# Single swaps in a minibinder against a bacterial NAD(+) diphosphatase

The target was a bacterial NAD(+) diphosphatase: MTDNTYPFDLTRRPPNFFAFGGVDRLAHVRERESWLDELLAQPETRLVPVWRSRNLFADLGNRAIPPTAGFPTVADAGRLVEMARYVVFLGDYQGIAHIGIDLSPLDEETVNLLVGKWGQFSDLREIGPLIERFEGAVMAYARGLMFWHSRHGFCGICGHQTVLAKGGHQRNCSNPDCGASHFPRTDPAVIMLVHDGDRALLGRQKIWPAGMYSTLAGFVEPGESLEEAVAREVFEEAGIEIRDVRYHSSQPWPFPCSLMLGFHAEAKSTTIKIAEDEIDDAQWFSRDEMKNFDAQGKYLPRQISISRRLIEDWLAGDA

The starting design was a 64-residue minibinder: KTYTRQDLYDIVNDLLGKYIQEDYVYEIVDYLEEYIAESPNDLSDDDLEVAAEEYAHYRGWLPA

The site had an arginine-rich side, where the binder's third helix set acidic residues against target Arg52, Arg54, Arg85, Arg143 and Arg151. The binder's first helix met target Asp123, Arg125 and Glu126, while the following loop and second helix lay along the target loop from Lys206 to Pro209. The binder's tail ended near target Ser305 and Ser307. All structures were computer models, and all effects on binding were predicted from them rather than measured. Each step made one swap in the template, meaning the best design so far.

1. Threonine in place of His57, in the third helix, was predicted to be deleterious. The histidine had hydrogen-bonded to target Asp187 and rested against Phe219, Pro256 and Cys257. Threonine kept only Pro256 and found a hydrogen bond to the backbone of target Phe255, while several contacts shifted elsewhere. It was probably too short to fill the ring's place.

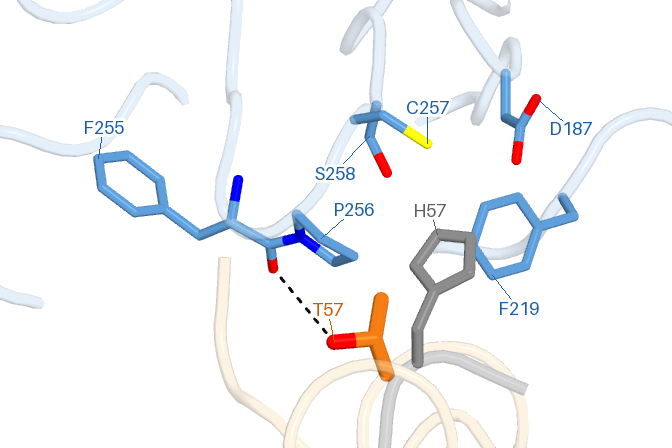
Threonine (orange) in place of His57 (gray), with target residues including Asp187, Phe219, Phe255 and Pro256 in blue. In every panel, a dashed line is a polar contact in that particular model; the discussion ignores those that don't recur across predictions.

2. With asparagine in place of Tyr24, in the second helix, computed binding went down sharply. The tyrosine had lain against target Lys206 and Ile207. The variant could not be placed reliably on the target, so it was only an inference that a small polar side chain failed to cover this nonpolar surface.

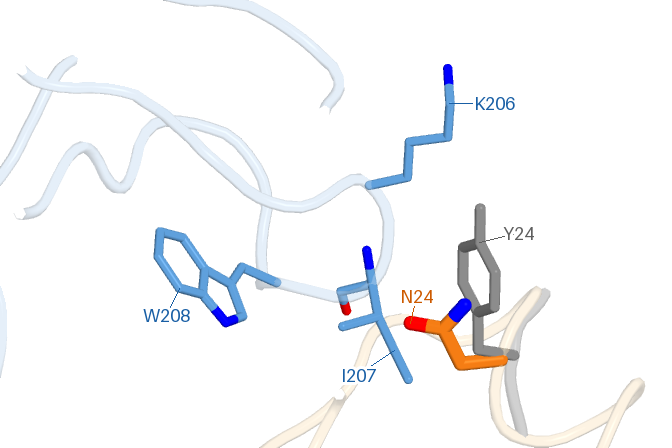
Asparagine in place of Tyr24, overlaid on the template's pose beside target Lys206, Ile207 and Trp208.

3. Histidine in place of Tyr19, in the first helix, was predicted to be very harmful. The tyrosine had hydrogen-bonded to target Asp123 and Glu126 and leaned on Asp123 and Arg125. A smaller, more polar ring may have suited that surface poorly, but no dependable model of the complex emerged to show it.

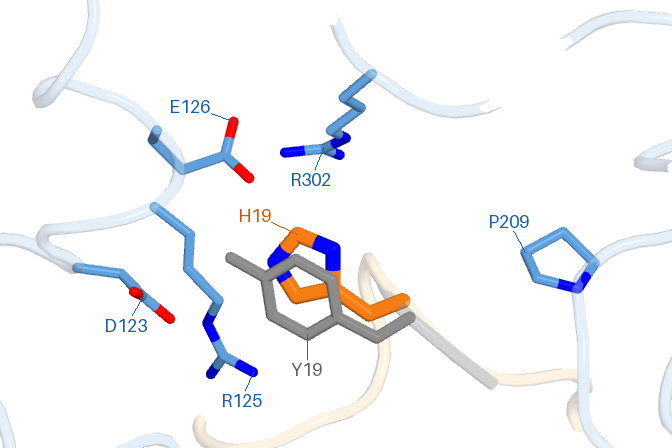
Histidine in place of Tyr19, overlaid on the template's pose near target Asp123, Arg125 and Glu126.

4. Lysine in place of Glu53, in the third helix, sent computed binding far down. The glutamate had formed a salt bridge with target Arg143, a hydrogen bond with target Ser53, and contacts with Phe147 and Pro256. The variant's position was uncertain, though reversing the charge would be expected to turn attraction to the arginine into repulsion.

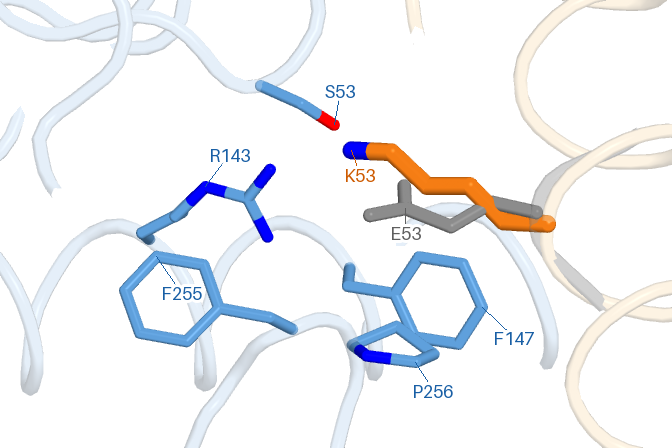
Lysine in place of Glu53, overlaid on the template's pose near target Ser53, Arg143 and Phe147.

5. Leucine in place of Tyr19 was predicted to be harmful. It still touched target Arg125 but lost both hydrogen bonds and the contact with target Asp123. The swap removed the hydroxyl and the flat ring together, so this step alone could not say which mattered.

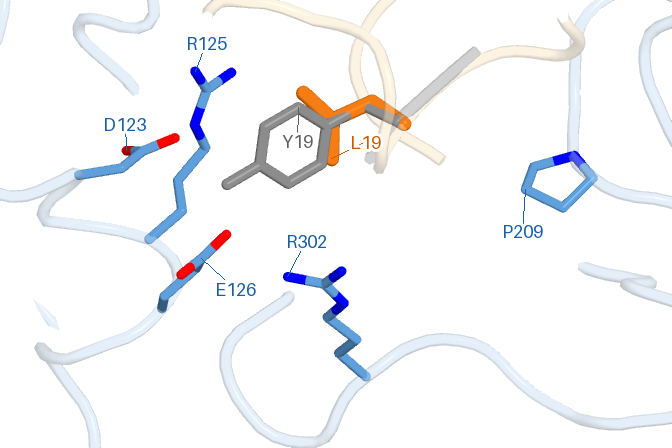
Leucine in place of Tyr19, with target Asp123, Arg125 and Glu126.

6. Arginine in place of Glu53 was predicted to be strongly deleterious. As with lysine, the binder had no well-defined position on the target. Both positive side chains removed the acidic partner of target Arg143, which suggested that charge mattered here, although neither swap separated charge from size.

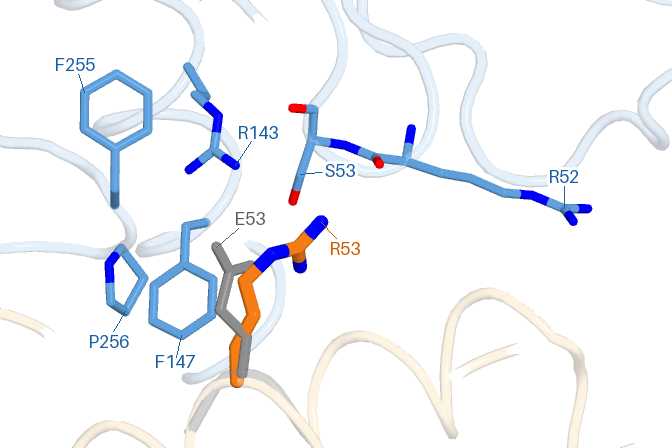
Arginine in place of Glu53, overlaid on the template's pose near target Arg52, Ser53, Arg143 and Phe147.

7. Glutamate in place of Pro63, in the tail, was predicted to be neutral. The proline had only grazed target Trp208 and Trp253, whereas glutamate reached Phe219 and Met260 and hydrogen-bonded to Ser258. Elsewhere the binder gained two hydrogen bonds and lost one. The cost of putting a charge among nonpolar side chains may have cancelled the added contact, and the swap was not kept.

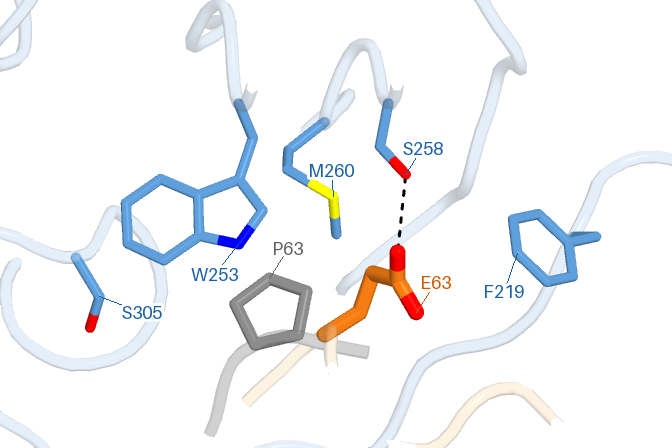
Glutamate in place of Pro63, with target Phe219, Trp253, Ser258 and Met260.

8. Phenylalanine in place of Tyr19 left computed binding about level. The hydrogen bonds disappeared, but the ring stayed against target Asp123 and Arg125 and also touched Arg302. Taken with histidine and leucine, this suggested that a six-membered aromatic ring mattered more than the hydroxyl. The starting design remained the template.

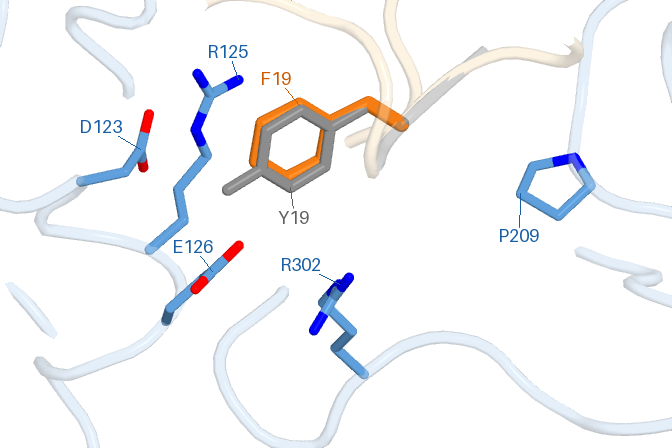
Phenylalanine in place of Tyr19, with target Asp123, Arg125, Glu126 and Arg302.

9. With arginine in place of Tyr58, in the third helix, computed binding went up. The tyrosine had made only glancing contact with target Asp187, and the arginine sat near target Arg151, a pairing of like charges that would ordinarily be unfavorable. The contacts did not explain the gain. This variant became the template.

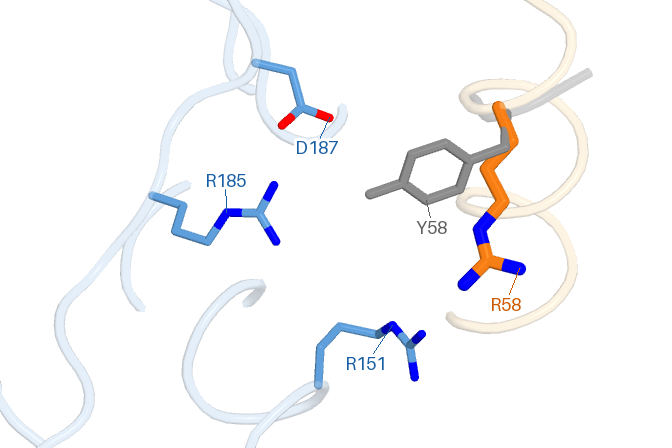
Arginine in place of Tyr58, with target Arg151, Arg185 and Asp187.

10. Aspartate in place of Tyr24 was predicted to be very harmful. It still touched target Ile207 but lost Lys206, forming no salt bridge despite the opposite charge. As with asparagine, the likely trouble was a short polar group where a broad ring had been; a lysine offers a hydrocarbon stem for packing as well as a charged tip.

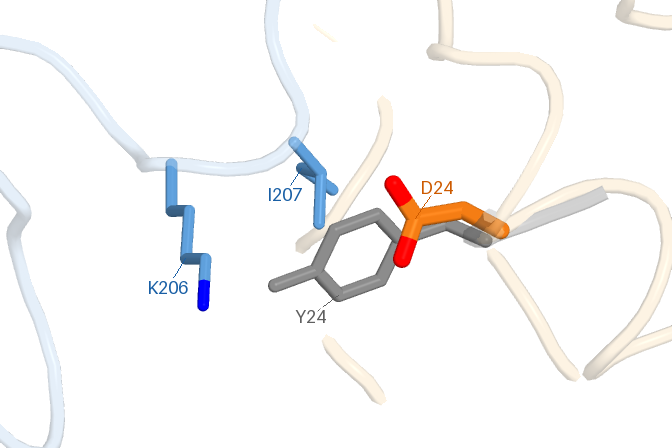
Aspartate in place of Tyr24, with target Lys206 and Ile207.

11. Alanine in place of Leu62, in the tail, brought a large fall in computed binding. The leucine had merely brushed target Phe255 and Pro256, so its direct contacts hardly accounted for this. The alanine's backbone hydrogen-bonded to target Gln205, and binder Pro63 settled against target Trp253 and Met260. Meanwhile binder Gln21 lost its packing against target Ile207, and binder Trp61 its backbone hydrogen bond to target Trp208. The leucine may have helped hold the tail in a favorable shape.

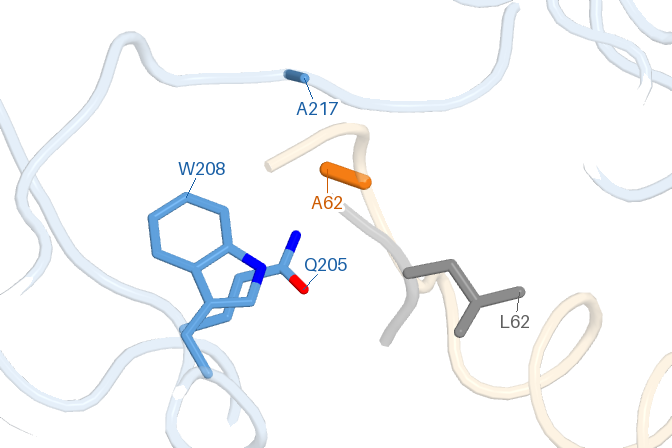
Alanine in place of Leu62, with the template overlaid on the new pose near target Gln205, Trp208 and Ala217.

12. Phenylalanine in place of Arg58 was predicted to be deleterious. It removed the like-charge pairing with target Arg151 and, much like the original tyrosine, scarcely reached target Asp187. Arginine had now outperformed two aromatic residues, for reasons the contacts did not reveal, and it stayed in the template.

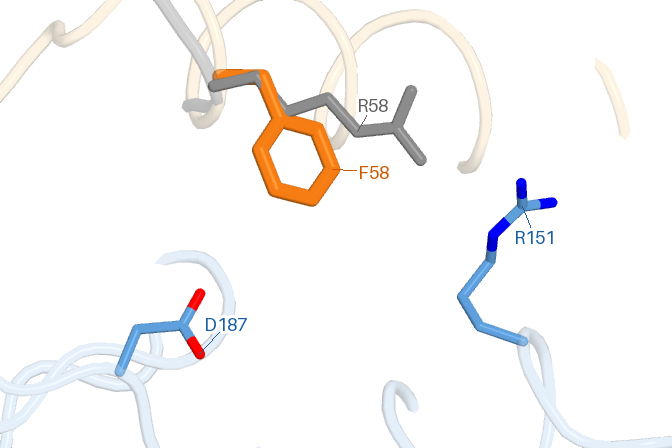
Phenylalanine in place of Arg58, with target Arg151 and Asp187.

13. With lysine in place of Ala64, the binder's last residue, computed binding went down. In the template, alanine nestled against target Trp253 and Met260 while its backbone hydrogen-bonded to Ser305 and Ser307. Lysine retained only Met260 and a bond to Ser307. A long, charged side chain seemed to fit this partly nonpolar spot poorly.

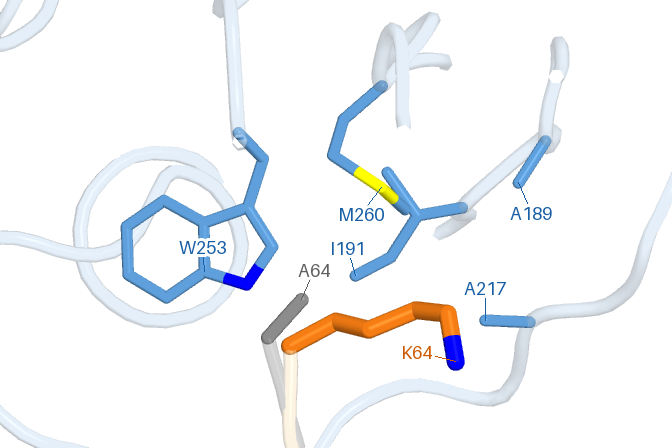
Lysine in place of Ala64, with target Ala189, Ile191, Trp253 and Met260.

14. Phenylalanine in place of Tyr24 was predicted to be harmless, though no gain, and was not carried forward. It lay against target Lys206 and Ile207 just as tyrosine had. Set beside the large losses with asparagine and aspartate, this pointed to the ring as the useful part.

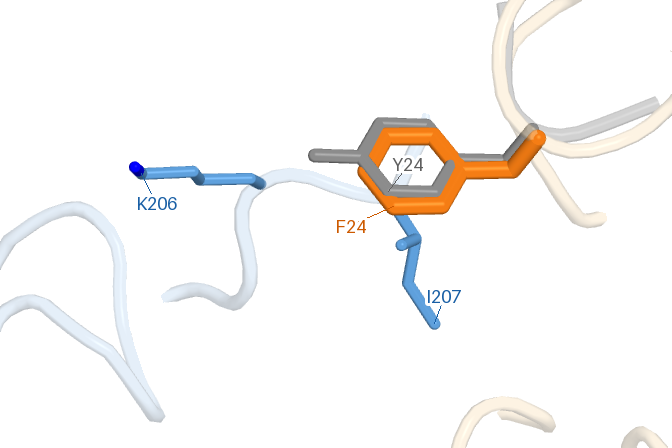
Phenylalanine in place of Tyr24, with target Lys206 and Ile207.

15. Tyrosine in place of Asp46, early in the third helix, was predicted to be harmful. The aspartate had touched target Arg52 and formed a salt bridge with Arg85. Tyrosine spread across both arginines and target Ser104 and Ser150, while binder Arg58 no longer lay close to target Arg151. The wider contact apparently did not repay the lost charge pair.

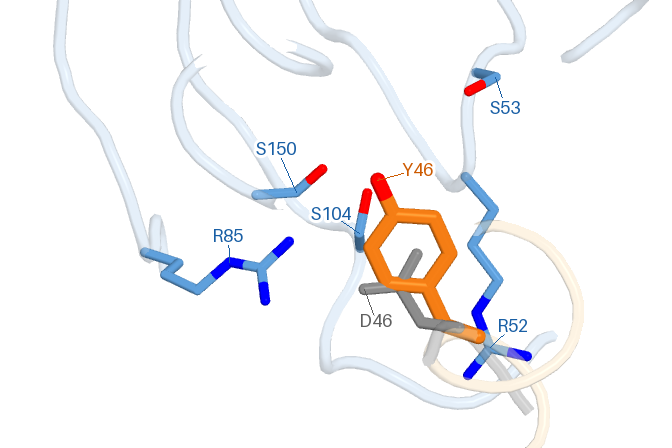
Tyrosine in place of Asp46, with target Arg52, Arg85, Ser104 and Ser150.

16. Phenylalanine in place of Pro63 was predicted to be beneficial. In the template the proline rested on target Trp208 and Met212, whereas the new ring entered a pocket lined by Ala189, Ala217, Gly218, Phe219 and Met260. The tail's backbone gained a hydrogen bond to target Trp253 and lost those to Trp208 and Ser305. Glutamate had reached part of this surface on the earlier template without benefit, so burial of a nonpolar group was the likely advantage. This variant became the template.

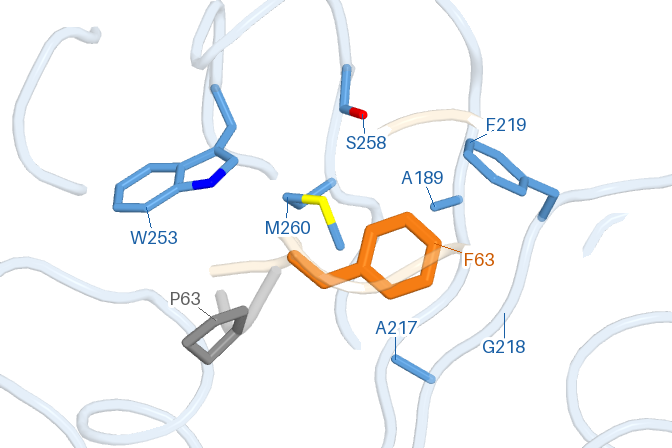
Phenylalanine in place of Pro63, with target Ala189, Ala217, Gly218, Phe219 and Met260.

17. Glycine in place of Ala64 was predicted to be neutral, and the template kept alanine. Glycine gave up packing against target Trp253 and Ser305, but its backbone held on to Ser307 and added a hydrogen bond to Ser305. Together with the lysine result, this suggested that a small residue with an available backbone was enough.

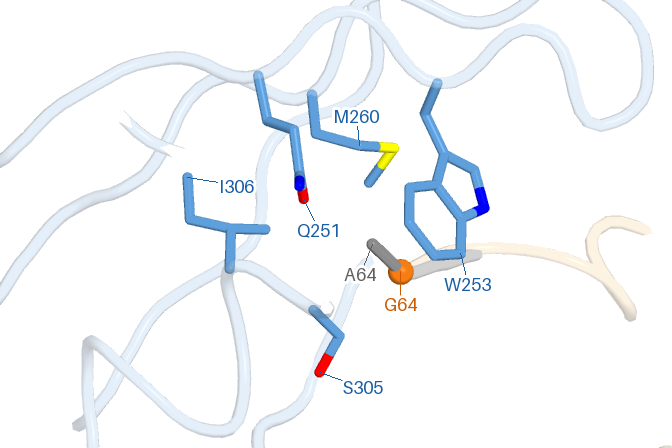
Glycine in place of Ala64, with target Trp253, Met260, Ser305 and Ile306.

The best design overall carried arginine in place of Tyr58 and phenylalanine in place of Pro63: KTYTRQDLYDIVNDLLGKYIQEDYVYEIVDYLEEYIAESPNDLSDDDLEVAAEEYAHRRGWLFA

Its predicted binding was far better than that of the starting design, and its interface was modelled with confidence.

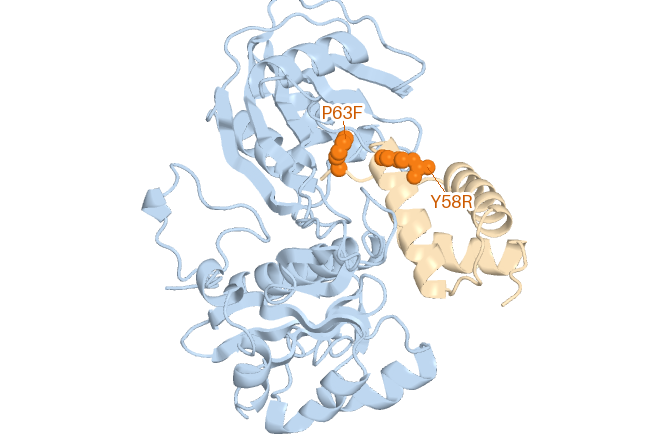
The final complex, with the target in pale blue, the binder in pale orange, and the side chains of binder Arg58 and Phe63 as orange spheres.

Against this target, the predictions favored acidic residues along the binder's third helix, notably Asp46 facing target Arg85 and Glu53 facing target Arg143. They favored tyrosine or phenylalanine at binder positions 19 and 24, lying against target Arg125 and the Lys206–Ile207 loop respectively, with the hydroxyl optional at either one. Histidine was preferred at binder position 57, beside target Asp187, and arginine at 58, though without a clear structural reason. In the binder's tail, they favored leucine at 62, phenylalanine at 63 to fill the pocket around target Phe219 and Met260, and alanine or glycine at 64.

The binder residues most strongly disfavored in the predictions were a positive charge at 53, short polar side chains at 24, histidine at 19 and alanine at 62. Smaller but clear predicted losses came with leucine at 19, tyrosine at 46, threonine at 57, phenylalanine at 58 and lysine at 64.